# Side-chain swaps in a minibinder against Acetobacter DNA polymerase V

The starting design is a 66-residue minibinder with two helices and a strand, and the strand pairs edge to edge with its target, DNA polymerase V from Acetobacter.

Target sequence: MSAYAGDRTTGFASPAADAIEGPIDLSDVLDLRRPSRYPVRVRGATFAARGILDGDVLIADTSGQQVSGQLVIACAAGQVLLAELRAQKGRWWLVSGDDSREPIRVDPTQDVDIWATVTGVVREKP

Starting binder: QTLWERLSARLARAIRAANKGGGPWPVEIEFVPLPDFSEEELDAKAEVFRPIFEKIIAKAEKRAAQ

The predicted pose of the binder on its target:
């Protein structure tokens, strides 16, 4: 292991100075081997104000605690959605990063439910 | 073709089909194929995710058929 800040490039021949005896396996770093976790890729930039950009990989976790303000992966009427979870007036809501869209009330009896929370974000490039 | 490969392919197809008619929210996520995990790791993950994915697939296929 090593945490490098640019200056490590002077001590190594390889541009991947953070690689230690073999490549760092992304699944180990993000703990994707945990049974409750699964990677999903972002398409679009609706949550760019939250620092979530197109092409980012989110770590979805089925065992996470649901907290207001957290990003979640939900299923609504047969579509899988990325949403912000909000508690308001005694109810849970799925809120889009696009403020022109109306929130959707979480209600499993109306086929609107949450299957995972987002616990991490990875960006693959420079 | 392994169980995970078939399940993953079916999930991707079902989500893509369900999104074809559009909806109130844009398509914002895509499921990523798992890394090359061991059979033990895949089995443990399957205990958690297979029922979840099958439920999502069923709902997505129902939406796509309407």
């Amino acid at each position: 292991m090593s945490a490098y800040a640019g200056d490590r490039t002077t001590g190594f021949a390889s541009p991947a100075a953070d690689a230690i005896e073999g490549p760092i396996d992304l699944s180990d770093v993000l703990d994707l081997r945990r049974p409750s976790r699964y990677p999903v890729r972002v398409r679009g930039a609706t949550f760019a104000a939250r620092g979530i950009l197109d092409g980012d990989v989110l770590i979805a976790d089925t065992s996470g605690q649901q907290v207001s303000g957290q990003l979640v992966i939900a299923c609504a009427a047969g579509q899988v959605l990325l949403a912000e979870l909000r508690a308001q007036k005694g109810r849970w809501w799925l809120v889009s990063g696009d403020d022109s869209r109306e929130p959707i009330r979480v209600d499993p009896t109306q086929d609107v439910d949450i299957w995972a929370t987002v616990t991490g974000v990875v960006r693959e490039k420079p | 073709q392994t169980l995970w490969e078939r399940l993953s392919a079916r999930l991707a197809r079902a989500i893509r089909a369900a999104n074809k008619g559009g909806g109130p929210w844009p398509v914002e996520i895509e499921f990523v194929p798992l890394p090359d995990f061991s059979e033990e790791e895949l089995d443990a993950k399957a205990e958690v995710f297979r029922p979840i994915f099958e439920k999502i697939i069923a709902k997505a296929e129902k939406r796509a058929a309407q």

The binder's strand and adjoining loop follow target Pro39 to Arg43, while its second helix crosses target Pro35, Tyr38 and Trp115. All structures and binding effects here are computed, not measured.

Each design alters the parent sequence, meaning the best binder so far. Swaps are carried forward only where stated.

## The strand edge

Does V32L leave the target more firmly bound than the parent sequence does?

Prediction: Yes, more firmly. Leucine keeps valine's backbone hydrogen bonds and its packing against target Pro39, Val40 and Arg41, and also reaches Val57. The longer side chain may fill this patch better. V32L joins the parent sequence.

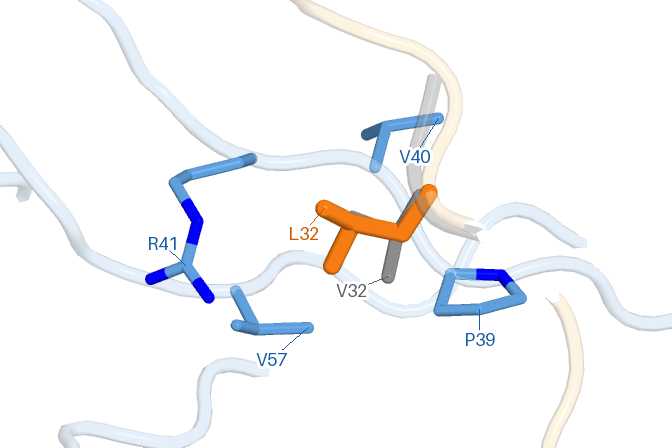
V32L, with the old side chain gray, the new one orange, and target Pro39, Val40, Arg41 and Val57 blue. Throughout, dashed lines are the polar contacts of just the one model drawn; some don't hold up in repeat predictions, and the text doesn't count them.

Does E28N compromise recognition of the target?

Prediction: No, recognition is essentially unaffected. Asparagine trades glutamate's hydrogen bond with target Thr46 for one with the target's Leu82 backbone. Main-chain pairing with target Arg43 persists and may matter more.

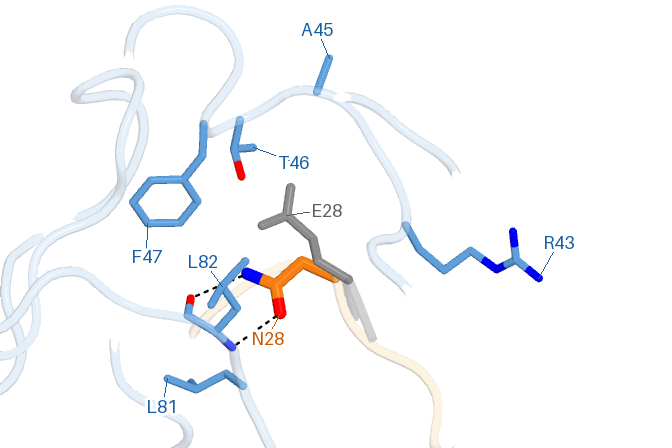
E28N beside target Arg43, Thr46 and Leu82.

## Along the second helix

What happens to binding when the binder carries E41N, F49W and F53M?

Prediction: Binding probably stays level. Asparagine gives up a salt bridge to target Arg33, tryptophan adds hydrogen bonds to the target backbone at Pro35 and Ser36, and methionine still meets target Tyr38. Gains and losses may cancel.

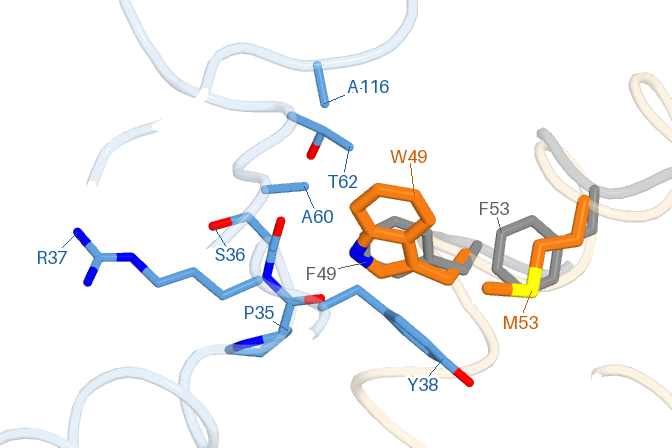
F49W and F53M near target Pro35, Ser36 and Tyr38.

Is the target held more firmly with R63E?

Prediction: No, less firmly. Arginine lies against target Gly78 and hydrogen-bonds to the target's Ala77 backbone and Gln79. Glutamate, shorter and unable to donate such bonds, finds no lasting partner.

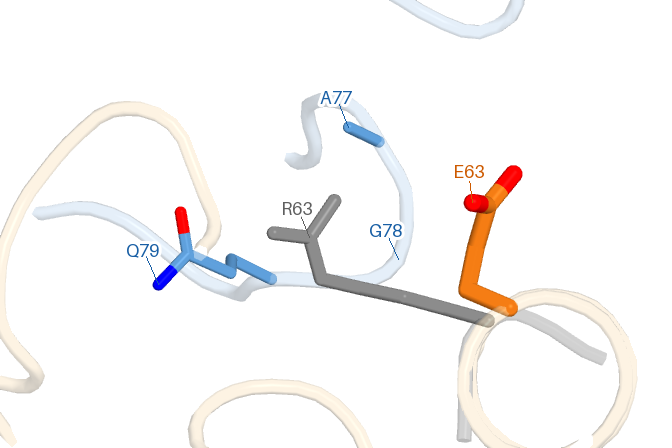
R63E beside target Ala77, Gly78 and Gln79.

Does K45R compromise recognition?

Prediction: Yes, severely. Both residues hydrogen-bond to the target backbone at Leu32, Arg34 and Arg37, so their own contacts do not explain it. Binder Glu41, Ala44 and Val48 lose packing, suggesting that the bulkier tip displaces the helix.

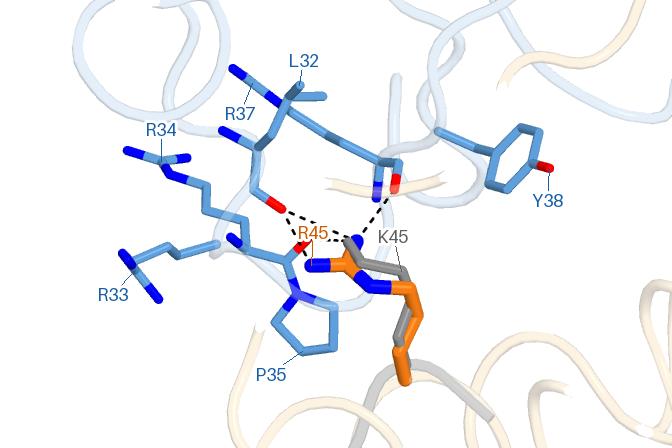
K45R among target Leu32, Arg34 and Arg37.

How does binding respond to I56R?

Prediction: It probably deteriorates sharply. Arginine gains salt bridges to target Asp111 and Asp113 and touches Cys75, but abandons isoleucine's contact with target Trp115. Charge pairing seems a poor substitute for covering that ring.

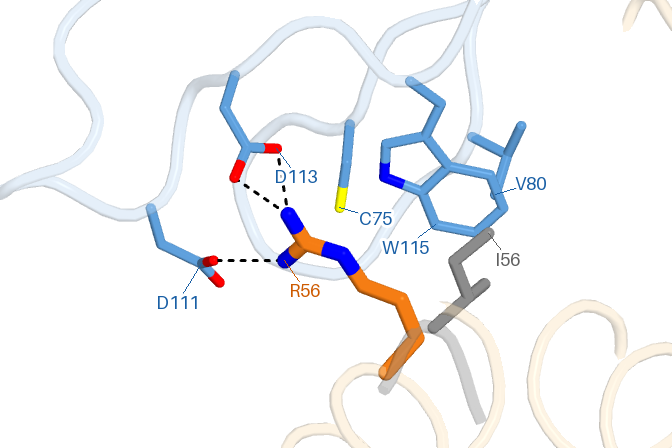
I56R near target Asp111, Asp113 and Trp115.

## Around target Tyr38 and Gln79

Does L34V tighten the hold on the target?

Prediction: No, the hold is about as firm. Valine loses leucine's contact with target Pro39 but stays against Tyr38, which apparently suffices.

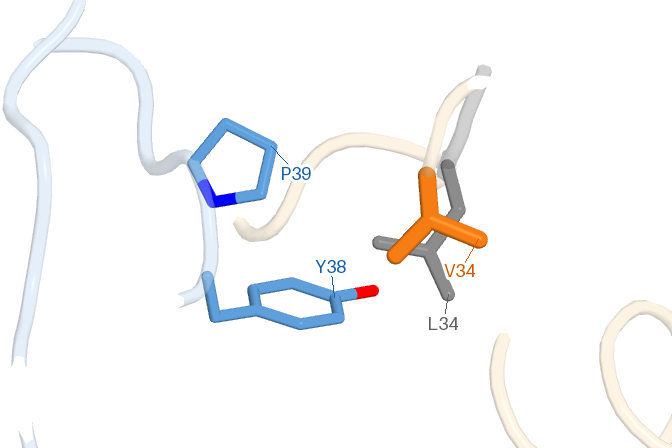
L34V beside target Tyr38 and Pro39.

Does recognition suffer with A60L?

Prediction: Yes, it suffers. Alanine only grazes target Gly78, whereas leucine presses against target Cys75, Gly78 and Gln79. However, binder Arg63 loses its bond to target Ala77, and packing shifts elsewhere, perhaps through crowding.

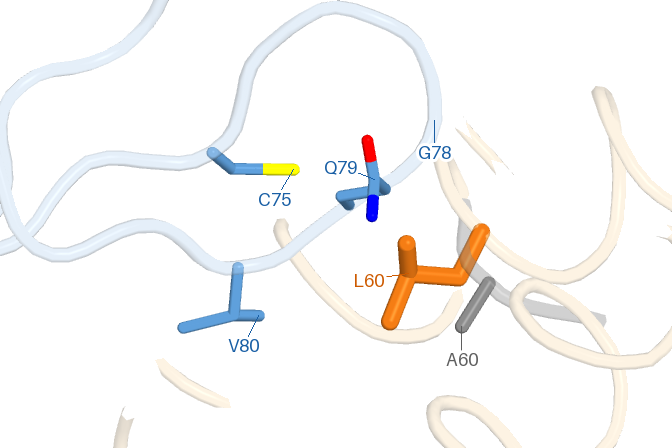
A60L near target Cys75, Gly78 and Gln79.

What does F31Y do to binding?

Prediction: Binding probably deteriorates. Phenylalanine touches target Tyr38, Val40 and Val80, while tyrosine retains only the first. Its hydroxyl is plausibly unwelcome among the nonpolar valines.

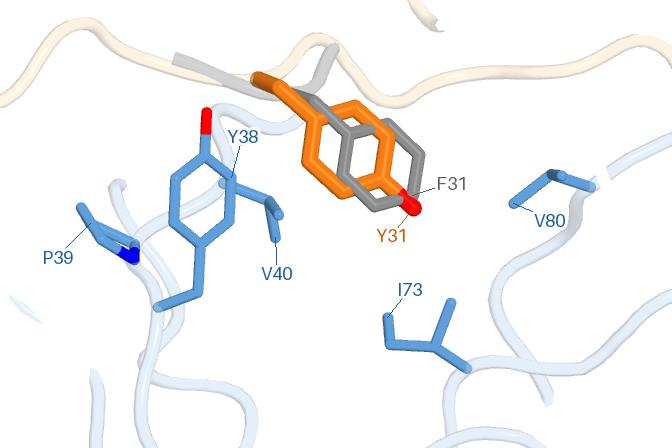
F31Y among target Tyr38, Val40 and Val80.

## The strand and its flanking loops

Does P26V leave the target more firmly bound?

Prediction: Yes, more firmly. Proline merely brushes target Arg101, while valine rests on target Gln79 and pairs with the target's Ala45 backbone. Gaining an amide hydrogen and backbone freedom may let the pairing extend. P26V joins the parent sequence.

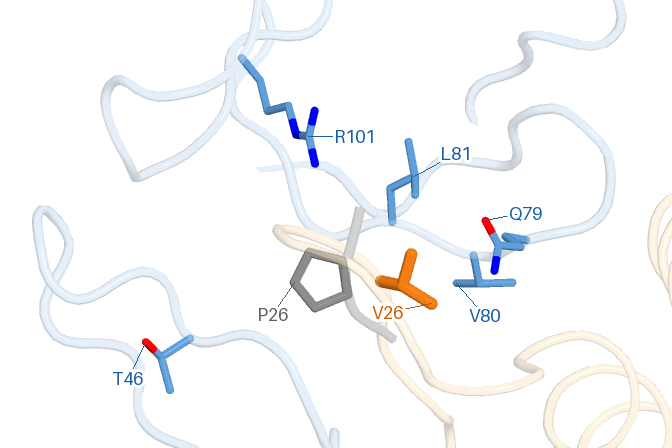
P26V near target Gln79 and Arg101.

Do P24W, E28Y and F31W together compromise recognition?

Prediction: Yes, badly. Each new ring keeps its predecessor's partners, and tyrosine adds packing on target Arg43, but binder Trp25 loses its backbone pairing with target Leu82. Bulk may distort the fit, though no single swap can be blamed.

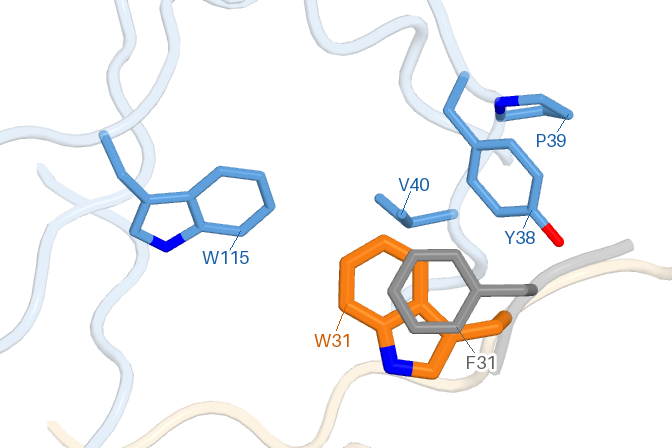
F31W beside target Tyr38, Val40 and Trp115.

What happens to binding with V27L, K55R and K59N?

Prediction: It probably falls steeply. Leucine loses valine's contacts with target Val42 and Ala45 and its backbone pairing with Val80. Asparagine drops salt bridges to target Asp111 and Asp113, although the new arginine reaches both. Either loss could contribute.

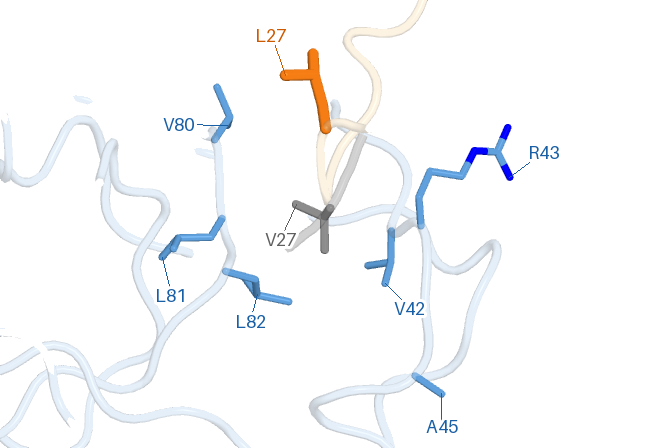
V27L among target Val42, Ala45 and Val80.

Is the target bound more firmly with A18I, F31E and R63M?

Prediction: No, far less firmly. Isoleucine gains packing on target Gln79, but glutamate leaves target Tyr38 and Val40, and methionine forfeits arginine's hydrogen bonds. These losses echo the earlier swaps at binder positions 31 and 63, though their shares are unknown.

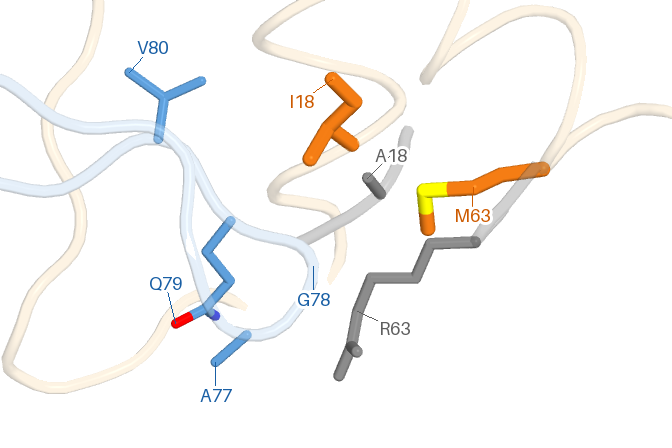
R63M and A18I near target Ala77, Gly78 and Gln79.

Does V27M alone compromise recognition?

Prediction: Yes, severely. Valine nestles among target Val42, Ala45 and Val80, pairing with the last through its backbone. Methionine only skims target Arg43. A compact, β-branched residue seems to suit this site, consistent with leucine's lost contacts.

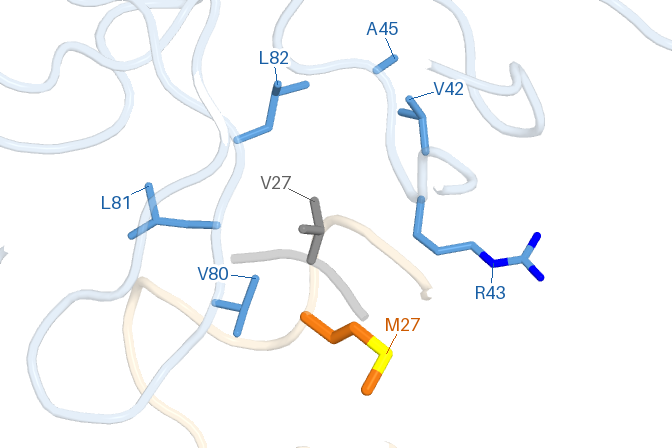
V27M near target Val42, Arg43, Ala45 and Val80.

What becomes of binding when L32V restores the starting residue?

Prediction: It probably deteriorates greatly. Valine loses packing on target Arg41 and backbone bonds to target Tyr38 and Pro39. Here it still touches target Val57, so that contact alone cannot explain leucine's advantage, which may lie in overall fit.

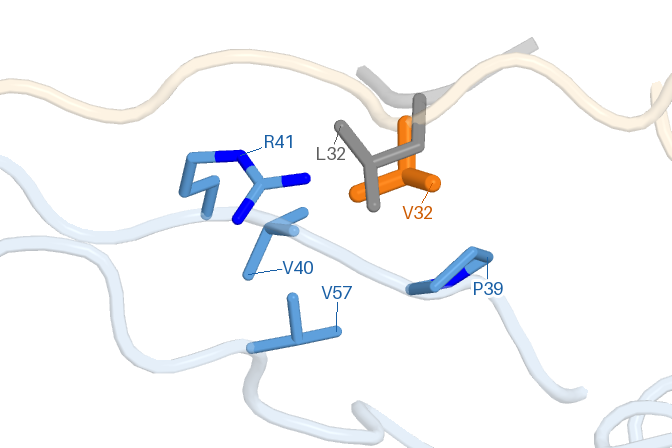
L32V beside target Pro39, Arg41 and Val57.

## The second helix and the loop before it

Do E28N, D36G and F49N give a firmer hold on the target?

Prediction: Yes, a firmer one. Where phenylalanine lies against target Ser36, Arg37, Thr62 and Trp115, binder Asn49 hydrogen-bonds to the target's Pro35 backbone and Thr62. Binder Leu11 and Ile15 now reach target Trp115. Contacts at binder positions 28 and 36 are unchanged, making F49N a plausible but unproven cause. All three swaps join the parent sequence.

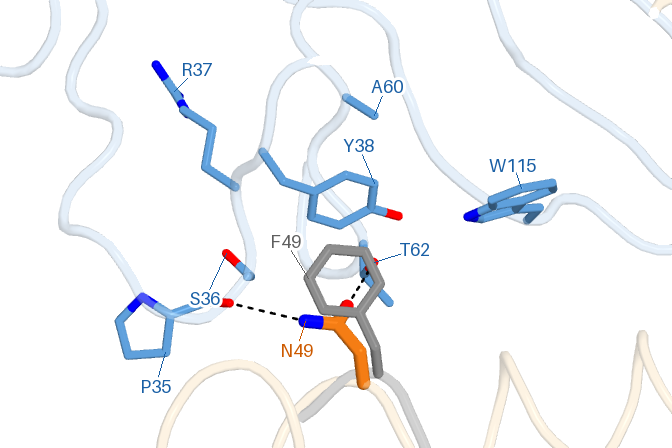
F49N among target Pro35, Tyr38 and Thr62.

Does F53L compromise recognition?

Prediction: Yes, it does. Phenylalanine spans target Tyr38 and Trp115, whereas leucine reaches only the tryptophan. Reach may be what counts, since methionine keeps the tyrosine contact in the earlier combined design.

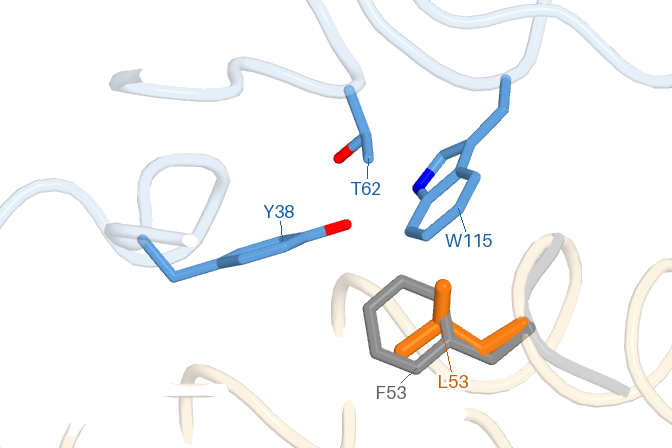
F53L beside target Tyr38 and Trp115.

What happens to binding with L34P?

Prediction: It probably weakens greatly. Proline keeps the contact with target Pro39 and adds target Leu32, yet binder Leu11 and Ile15 leave target Trp115, and binder Val26 loses its backbone pairing. Since valine is tolerated in an earlier parent, proline's rigidity may be responsible.

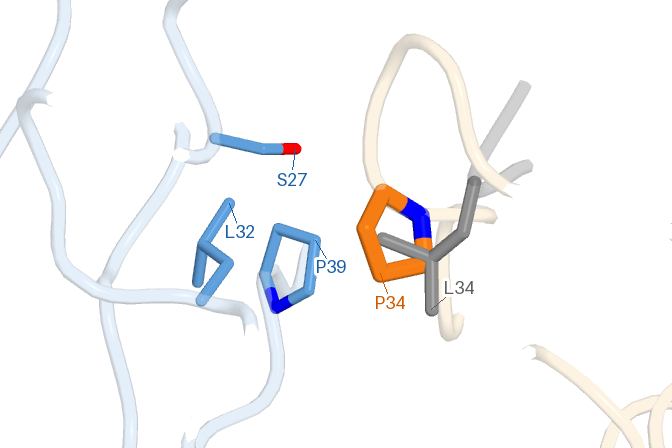
L34P near target Leu32 and Pro39.

Does F37E leave the target more firmly bound?

Prediction: No, about as firmly. Glutamate gives up phenylalanine's packing on target Ser27, Leu32 and Arg33, and binder Lys45 loses some hydrogen bonding. The contacts do not explain why this costs so little.

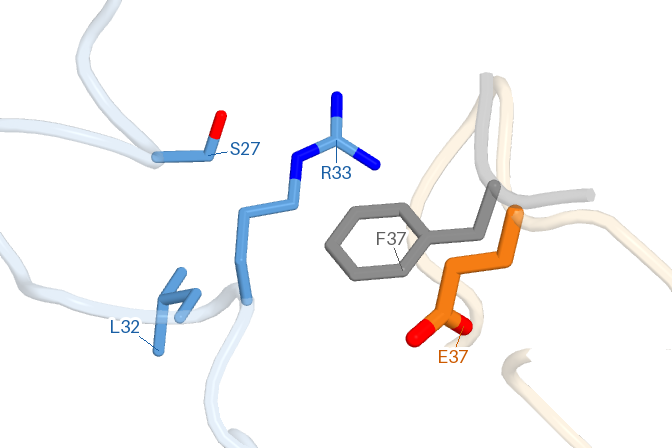
F37E near target Ser27, Leu32 and Arg33.

## The whole interface

The best design carries P26V, E28N, V32L, D36G and F49N, and is predicted to bind far better than the starting one.

Final binder: QTLWERLSARLARAIRAANKGGGPWVVNIEFLPLPGFSEEELDAKAEVNRPIFEKIIAKAEKRAAQ

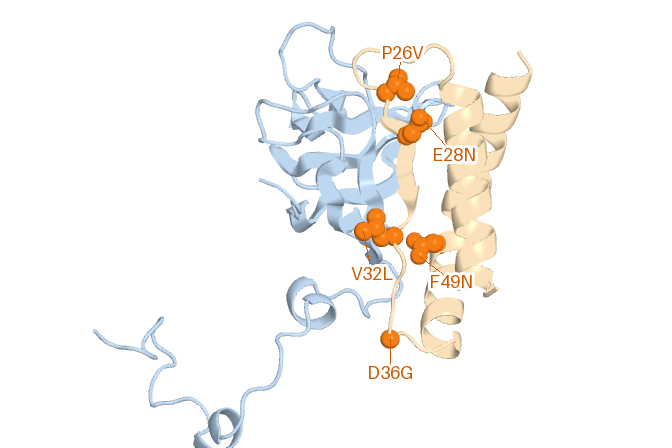
The final complex, with the target pale blue, the binder pale orange and side chains that differ from the start as orange spheres.

The predictions favor a binder whose positions 26 to 32 pair with the target's backbone, using valine over proline at 26, compact valine at 27, phenylalanine at 31 and leucine at 32. Binder Trp25 and Glu30 also make extensive contacts but go untested.

On the second helix, they favor nonpolar cover for target Tyr38 and Trp115 from binder Phe53 and Ile56, flanked by the binder's hydrogen-bond donors Lys45 and Arg63, with a small residue at 60. Binder Asn49 is supported only as part of a combination.

They disfavor longer side chains at binder position 27, polar groups at 31, proline at 34, and arginine at 45 or 56. In these models, a new local contact seldom pays when backbone pairing or nonpolar packing is lost with it.